User: The target is Barrier-to-autointegration factor-like protein from Protostomia.

Target sequence: MSTTSQKRRNFVSEPMGNKHVSTLPGIGEALGERLERRGYDKASKLLGEFLVHNKDKTLFTETLQKNCGANRKQASDCYDALKDWSDAFL

Starting antibody Fv, numbered sequentially along its heavy (H:) and light (L:) chains: VH: EVQLVQSGAEVKKPGESLKISCKGSGYDFYKYSTAWVRQMPGKGLEWMGMIELDLDVTRYSPSFQGQVTISADKSITTAYLQWSSLKASDTAMYYCARHDTEKLRGLDYWGQGTLVTVSS VL: DIVMTQTPLSSPVTLGQPASISCRSSQSLVKYNGKNRLSWLQQRPGQPPRLLIYKASNRFSGVPDRFSGSGAGTDFTLKISRVEAEDVGVYYCMQDKQLPYTFGGGTKVEIK

Computed backbone of the complex, before any changes:
Amino acid sequence: MSTTSQKRRNFVSEPMGNKHVSTLPGIGEALGERLERRGYDKASKLLGEFLVHNKDKTLFTETLQKNCGANRKQASDCYDALKDWSDAFL
Amino acid sequence: EVQLVQSGAEVKKPGESLKISCKGSGYDFYKYSTAWVRQMPGKGLEWMGMIELDLDVTRYSPSFQGQVTISADKSITTAYLQWSSLKASDTAMYYCARHDTEKLRGLDYWGQGTLVTVSS
Amino acid sequence: DIVMTQTPLSSPVTLGQPASISCRSSQSLVKYNGKNRLSWLQQRPGQPPRLLIYKASNRFSGVPDRFSGSGAGTDFTLKISRVEAEDVGVYYCMQDKQLPYTFGGGTKVEIK
């Protein structure tokens, strides 16, 4: 079982709170560091971007790639986790 | 064989402009940040700032904000440190160093240094 | 800004004996993931600095195992188990936990 699969399950199973941005699937230490320097230290701030883009996958993933250099898979994994969380809690 | 090669020593007068260079090779230049570090004669090291090429962002230590310009040319894998008007107090050794943005190992590779002497 | 304080300022050591250098930060260097963003650099006479230790205790590639780093939070130590002639120089700690990144004042290691 991949670490990303367990990471996604852990993230989507509970309220987001003040979790660090690197708790999101697709966001590891390196991407998390870059996001922090851009003002995105919390997962909730990326949820904000997700909502600002009206949950549009293309717009969100393009924004994430531009802001921290995430590849397509990393950005998609992050998007899918936010979508699942949003479906469950919002 | 990660290498950072800096431009040669400079002797300048106060009020003159200067642009020194740091050419990186042996790595993907745009994936790593390039930092500039000052060492005044007989003194320690001072982090001046860095350029994050993949994010197109330049960051300065407050002590150097507005005093120098950090830039880069990705096409020739070269970072620059630039003064519009040198002062005698700018006399120092200037190093460039690679900031490891992948494994977060700090300043892992360094250039040989560029000695800048500013005197009348 | 995080202030980095090194002691001693100078460490004269007999060849083959250990040396120990201390670095203290004004704030914790611990990141969200428990790792300490503290590096040790060596500057030999007339040379640029080179990385020895990163994240408090990890030896960089090509660094002899006589160099070791320890500590956490605000207190860090670099040890050289058996000082060799080539170890003469100035050692700096550096933090990259938060901007602006800062260095300690340096510790000169010399053979007495």
């Amino acid at each position: 079982m991949s670490t990303t699969s367990q990471k996604r399950r852990n993230f989507v199973s509970e309220p987001m709170g003040n979790k660090h941005v690197s708790t999101l699937p697709g966001i590891g230490e390196a991407l998390g560091e870059r996001l922090e320097r851009r003002g995105y230290d919390k997962a909730s701030k990326l949820l904000g971007e997700f909502l600002v883009h009206n949950k549009d996958k293309t717009l969100f993933t393009e924004t994430l790639q531009k802001n921290c250099g995430a590849n397509r898979k990393q950005a998609s994994d992050c998007y899918d986790a936010l979508k699942d969380w949003s479906d469950a809690f919002l | 064989e990660v290498q950072l090669v800096q431009s040669g020593a400079e002797v300048k007068k106060p009020g003159e402009s200067l642009k020194i260079s740091c050419k990186g090779s042996g790595y993907d230049f745009y994936k790593y940040s390039t930092a500039w570090v000052r060492q005044m004669p007989g003194k320690g090291l001072e982090w001046m700032g860095m350029i994050e090429l993949d994010l197109d962002v330049t960051r300065y230590s407050p002590s150097f904000q507005g005093q120098v310009t950090i830039s880069a040319d990705k096409s020739i894998t070269t970072a620059y440190l630039q003064w519009s008007s040198l002062k005698a107090s700018d006399t120092a050794m200037y190093y460039c160093a690679r900031h490891d943005t992948e494994k977060l190992r700090g300043l892992d590779y360094w250039g040989q240094g560029t000695l800048v002497t500013v005197s009348s | 800004d995080i202030v980095m304080t090194q002691t001693p300022l100078s460490s004269p050591v007999t060849l083959g004996q250990p040396a120990s250098i201390s670095c203290r930060s004004s704030q914790s260097l611990v990141k969200y993931n428990g790792k300490n963003r503290l590096s040790w650099l060596q500057q030999r006479p007339g040379q640029p600095p080179r990385l020895l230790i990163y994240k408090a205790s990890n030896r960089f590639s090509g660094v002899p195992d006589r160099f070791s780093g320890s500590g956490a939070g605000t207190d860090f130590t670099l040890k050289i188990s058996r000082v060799e002639a080539e170890d003469v120089g100035v050692y700096y700690c550096m933090q990259d936990k938060q901007l602006p990144y800062t260095f300690g004042g340096g510790t000169k290691v010399e053979i007495k």

Advisor: The structures and binding effects here are computed rather than measured, so they may be mistaken.

User: What happens in the first step, H:Leu104Tyr with L:Leu99Phe?

Advisor: The pair gives a large predicted loss against the starting design. Beforehand, H:Leu104 rests against target Glu29 and Glu33, and L:Leu99 against target Arg37. The aromatic replacements may be too bulky, but the variant has no reliable modelled placement, and neither change can be blamed alone.

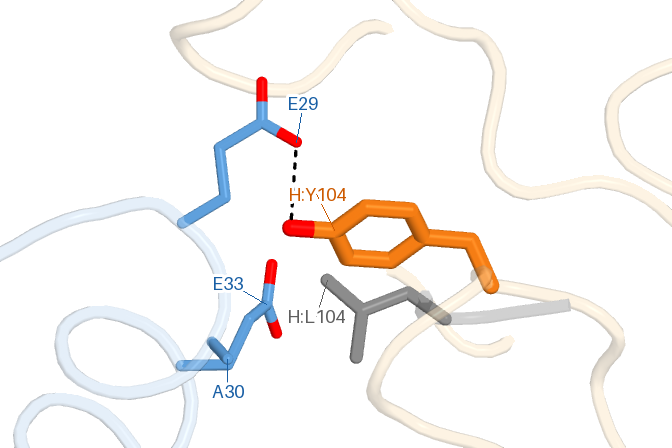
H:Leu104Tyr is shown near target Glu29, Ala30 and Glu33, with the old side chain gray, the new one orange and target residues blue. Throughout, dashed lines are the polar contacts of just the one model drawn; the discussion ignores those that don't recur across predictions.

User: What about L:Tyr32His?

Advisor: Predicted binding is about the same, so the starting design stays. In light-chain CDR1, the tyrosine lies against target His20 and Ser22. Histidine keeps the His20 contact and hydrogen-bonds to Ser22, apparently an even trade of packing for a polar contact.

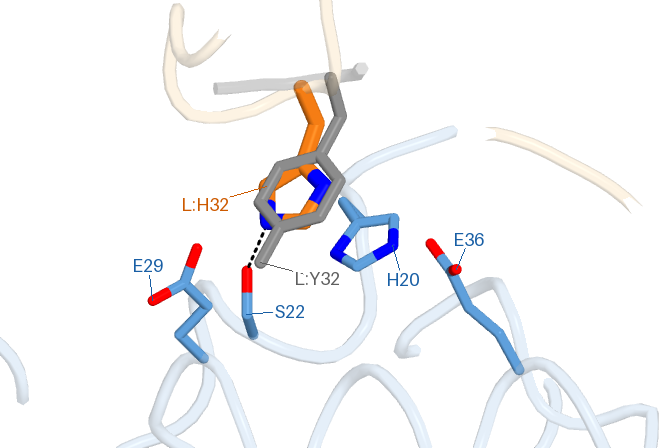
L:Tyr32His is shown with target His20, Ser22, Glu29 and Glu36.

User: How do H:Asp54Tyr, H:Leu104Lys and L:Lys55Arg fare together?

Advisor: They bring a large predicted loss. Originally, H:Asp54 forms a salt bridge with target Arg34, L:Lys55 forms one with target Glu29, and H:Leu104 provides packing. Removing the acid or the leucine could be costly, but the new complex is too uncertain to show which change matters.

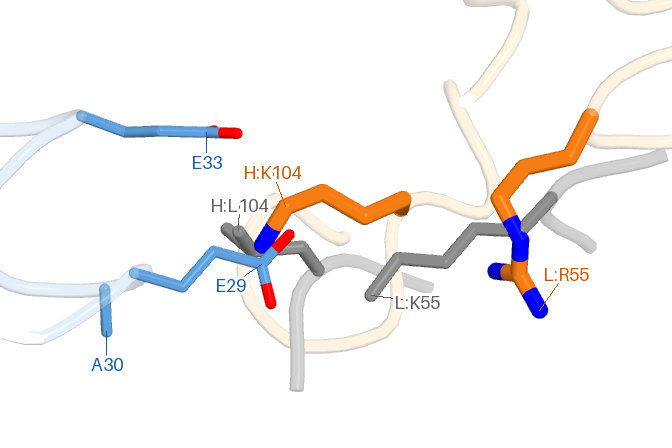
H:Leu104Lys and L:Lys55Arg appear with target Glu29, Ala30 and Glu33.

User: What does H:Arg59Glu do?

Advisor: It yields a predicted gain and becomes the best design so far. The arginine, in heavy-chain CDR2, touches target Arg37 and hydrogen-bonds to its backbone, but puts two positive charges close together. Glutamate instead forms a salt bridge with target Arg38, so replacing repulsion with attraction probably explains the gain. Elsewhere, H:Glu52 stops packing against target Arg37 and takes over from H:Glu102 in pairing with target Arg34.

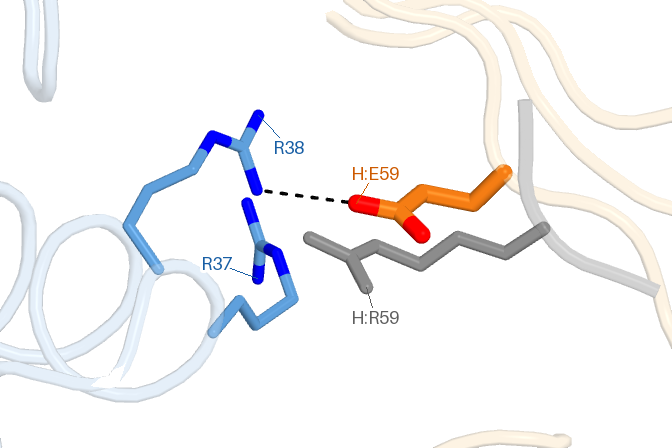
H:Arg59Glu is shown beside target Arg37 and Arg38.

User: And L:Tyr32Ser with L:Asn33Leu?

Advisor: The result is a predicted loss against the best design so far. L:Ser32 touches and hydrogen-bonds to target His20 but lacks the tyrosine's contact with target Ser22. L:Leu33 lies against target Ser22 and Glu29, yet cannot make the asparagine's hydrogen bond to Glu29. L:Lys31 also loses its salt bridge to target Glu33. Poorer pairing with these acids may be the cost, though the changes are not separated.

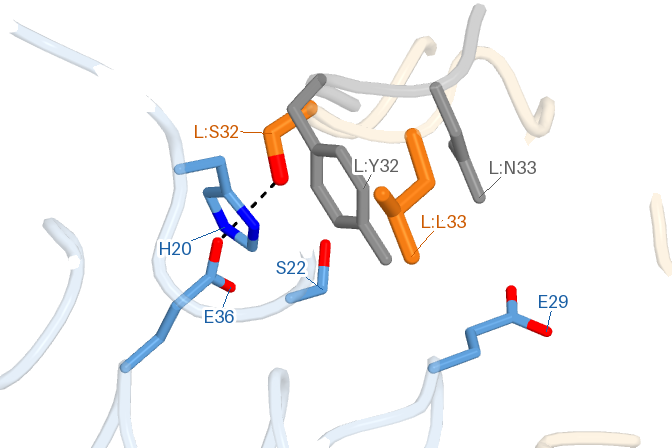
L:Tyr32Ser and L:Asn33Leu appear with target His20, Ser22, Glu29 and Glu36.

User: What comes of combining H:Val57Tyr, H:Glu59Arg and L:Tyr32His?

Advisor: This step ends in a predicted loss. Where H:Val57 only grazes target Arg38, tyrosine lies against target Arg37 and Arg38 and hydrogen-bonds to the Arg37 backbone. L:His32 hydrogen-bonds to target His20 and Ser22. H:Arg59 regains its backbone hydrogen bond but gives up the salt bridge to target Arg38. Since that undoes the earlier gain, it is the likeliest cause.

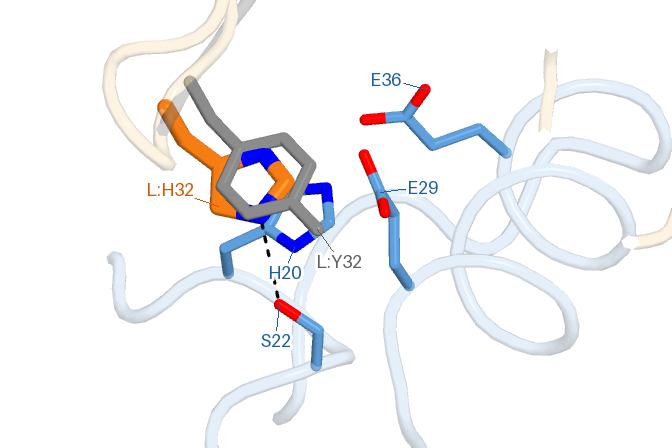
L:Tyr32His is drawn among target His20, Ser22, Glu29 and Glu36.

User: How about H:Ser33Ala with H:Val57Tyr?

Advisor: The prediction is essentially unchanged, and neither is kept. Neither serine nor alanine at H:33 makes a lasting target contact. H:Tyr57 rests on target Arg37 in place of the valine's slight touch on target Arg38, which brings no evident benefit in this pairing.

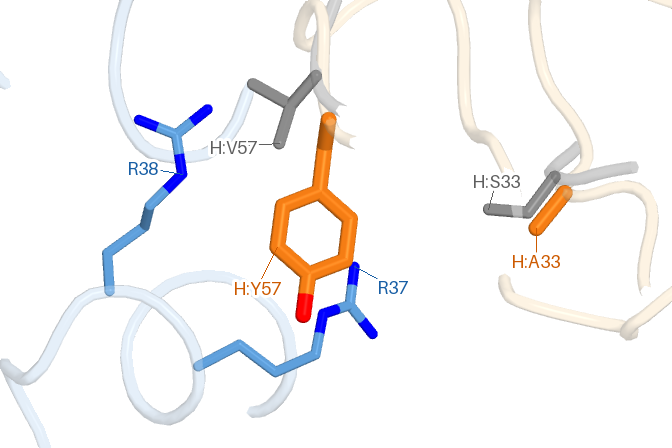
H:Val57Tyr and H:Ser33Ala are shown with target Arg37 and Arg38.

User: What follows from H:Glu52Trp, H:Glu59Arg and H:Leu104Gly?

Advisor: A large predicted loss follows. In the best design so far, H:Glu52 pairs with target Arg34 and Arg37, H:Glu59 pairs with target Arg38, and H:Leu104 sits against target Glu29 and Glu33. The variant cannot be placed with confidence. Stripping two acids from an arginine-rich patch while removing the leucine's side chain plausibly takes away too much support.

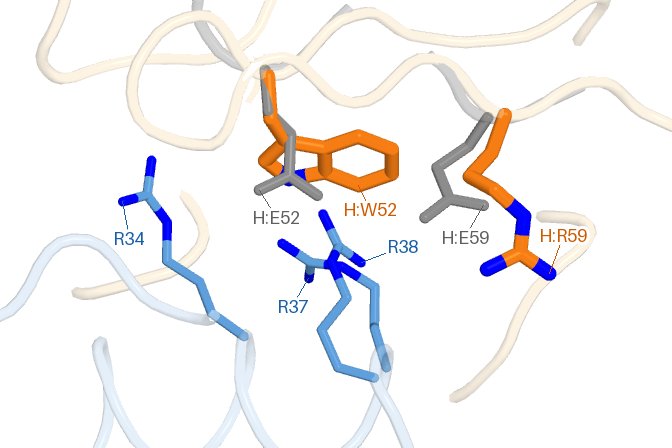
H:Glu52Trp and H:Glu59Arg are laid onto the earlier design's pose, beside target Arg34, Arg37 and Arg38.

User: What does L:Tyr32His do alone, now that H:Glu59 is present?

Advisor: Again there is no clear predicted gain or loss, and the tyrosine stays. Histidine preserves the packing against target His20 but not against target Ser22, which suggests that the Ser22 contact is dispensable here.

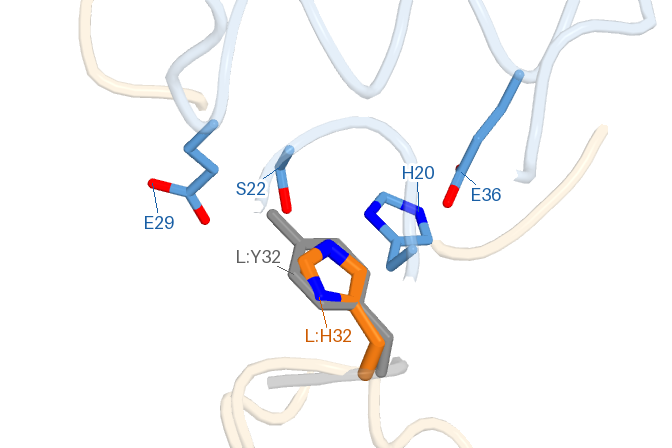
L:Tyr32His appears alongside target His20, Ser22, Glu29 and Glu36.

User: And L:Asp96Arg?

Advisor: That change produces a predicted loss. The aspartate in light-chain CDR3 hardly reaches target Glu33, whereas arginine forms a salt bridge with it. However, L:Lys31 loses its own bridge to that glutamate. The arginine seems to displace an existing partner, perhaps crowding positive charge around an acid that is already paired.

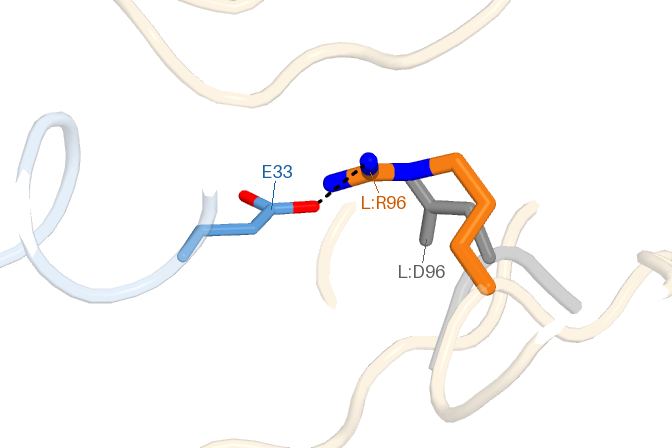
L:Asp96Arg is shown with target Glu33.

User: What happens with H:Val57Tyr, H:His99Val and L:Tyr32His?

Advisor: Together they give a predicted gain, and all three are carried forward. H:Tyr57 turns a glancing contact with target Arg38 into packing and hydrogen-bonds to the backbone of target Arg37. L:His32 still lies against target His20 and now hydrogen-bonds to target Ser22 and Glu29. In heavy-chain CDR3, H:Val99 just brushes target Arg37, where histidine has no stable contact.

Nearby, H:Thr101 settles against target Ala30 and Glu33 and hydrogen-bonds to target Arg37, while L:Lys35 and L:Lys55 lose their bridges to target Glu29. The other two changes show no benefit in earlier steps, so H:His99Val may help by reshaping its loop, but no variant isolates it.

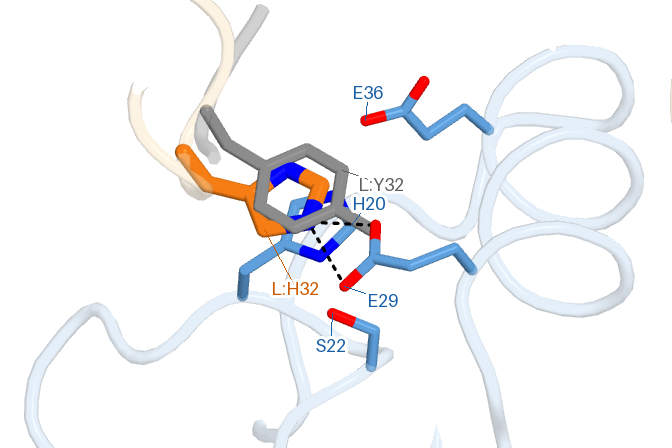
L:Tyr32His is pictured with target His20, Ser22, Glu29 and Glu36.

User: How does H:Lys103Asn fare?

Advisor: It causes a large predicted loss. Neither residue holds a contact with the target, so direct interactions do not explain it. H:Thr101, in the same loop, loses its contacts with target Ala30, Glu33 and Arg37, while L:Tyr101 gains a hydrogen bond to that arginine. The lysine may help maintain the loop's shape.

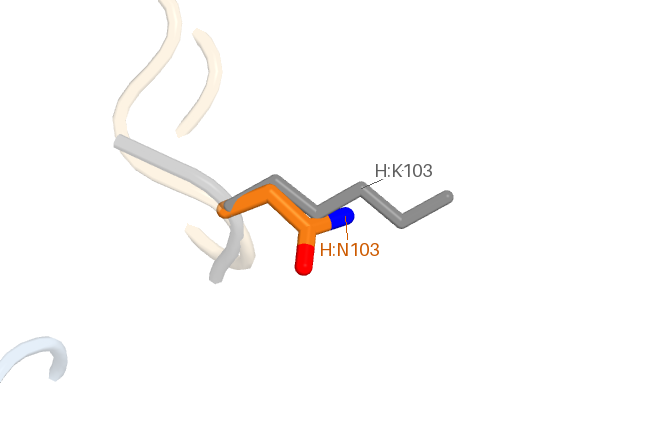
H:Lys103Asn is shown with no target residue close enough to draw.

User: What about H:Ser33Tyr?

Advisor: Here the predicted loss is large. The serine in heavy-chain CDR1 now just reaches target Arg37, and tyrosine both packs against it and hydrogen-bonds to it. But H:Glu52 loses its salt bridge to that arginine, and H:Thr101 no longer rests on target Ala30 and Glu33. The ring probably disrupts more valuable contacts than it adds, consistent with small alanine being tolerated earlier.

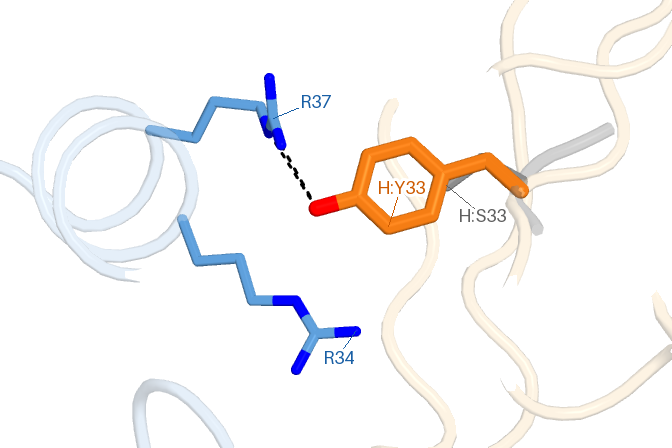
H:Ser33Tyr appears beside target Arg34 and Arg37.

User: What do H:Tyr30Ala and H:Tyr32Leu do?

Advisor: They bring a predicted gain, and both enter the best design so far. Neither heavy-chain CDR1 position touches the target consistently, before or after, so the effect appears indirect and cannot be assigned to either. Target Arg34 gains a hydrogen bond from H:Thr101 and a salt bridge from H:Glu102, and H:Leu104 adds packing against target Ala30. In exchange, H:Asp54 loses its bridge to target Arg34, while target Arg37 loses packing from H:Met50 and its backbone hydrogen bond with H:Tyr57. The smaller side chains may let heavy-chain CDR3 sit more favorably.

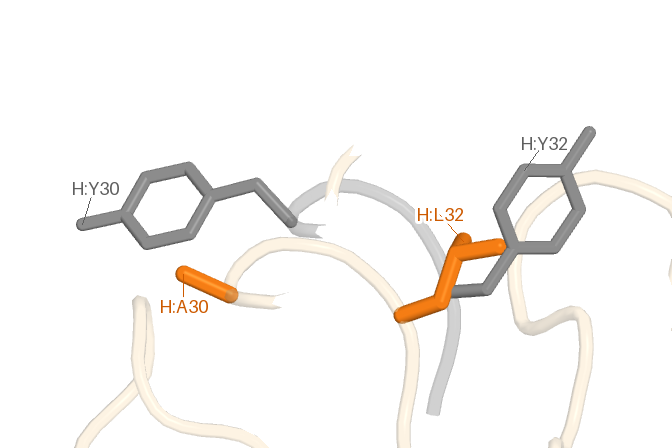
H:Tyr30Ala and H:Tyr32Leu are shown with no target residue near enough to draw.

User: And L:His32Trp?

Advisor: This one is a predicted loss. Histidine at this point hydrogen-bonds to target His20 and Glu29, whereas tryptophan only packs against target His20 and Ser22. L:Lys31 loses its packing and salt bridge with target Glu33, and L:Asn33 its packing with target Glu29. L:Lys35 regains a bridge to target Glu29, and H:Met50 and L:Leu99 regain contact with target Arg37, apparently without compensating. The larger ring may unsettle its neighbors in the loop.

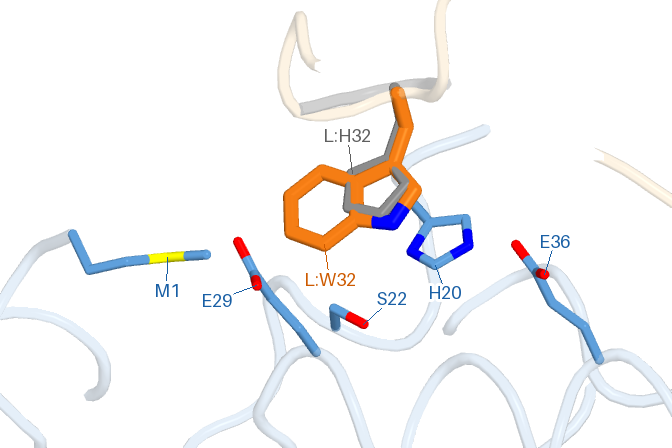
L:His32Trp is shown with target Met1, His20, Ser22, Glu29 and Glu36.

User: Which design is best overall?

Advisor: It carries H:Tyr30Ala, H:Tyr32Leu, H:Val57Tyr, H:Arg59Glu, H:His99Val and L:Tyr32His. It shows a large predicted gain over the start, with a confidently modelled interface.

Final sequence: VH: EVQLVQSGAEVKKPGESLKISCKGSGYDFAKLSTAWVRQMPGKGLEWMGMIELDLDYTEYSPSFQGQVTISADKSITTAYLQWSSLKASDTAMYYCARVDTEKLRGLDYWGQGTLVTVSS VL: DIVMTQTPLSSPVTLGQPASISCRSSQSLVKHNGKNRLSWLQQRPGQPPRLLIYKASNRFSGVPDRFSGSGAGTDFTLKISRVEAEDVGVYYCMQDKQLPYTFGGGTKVEIK

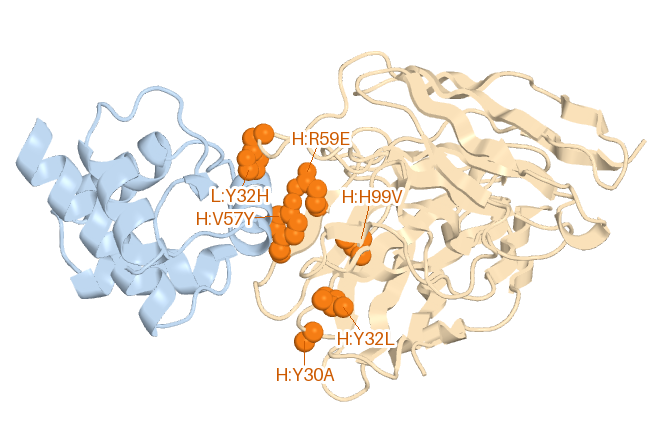
The whole final complex has the target pale blue and the binder pale orange, with side chains that differ from the start as orange spheres.

User: What does this target want from a binder?

Advisor: The predictions favor matching the charges on its helical surface. Target Arg34 and Arg37 suit acids, with H:Glu52 pairing with both and H:Glu102 with Arg34, helped by a hydrogen bond from H:Thr101. Glutamate is also preferred to arginine at H:59, although its salt bridge is not among the final contacts. Target Glu33 and Glu36 suit bases, with L:Lys31 reaching both and L:Arg37 reaching Glu33. Target Glu29 takes hydrogen bonds from polar L:His32 and L:Asn33.

The favored packing comes from H:Leu104 against target Glu29, Ala30 and Glu33, H:Leu55 against target Arg34 and Cys68, H:Tyr57 against target Arg37 and Arg38, and a single ring at L:32 against target His20. Behind these contacts, the predictions favor keeping H:Lys103 and, in the combinations tried, smaller residues at H:30, H:32 and H:99.

They disfavor tyrosine at H:33, tryptophan at L:32 and arginine at L:96, each of which makes new contacts while existing salt bridges break. Replacing H:Leu104 also looks risky, though that evidence comes only from combined changes.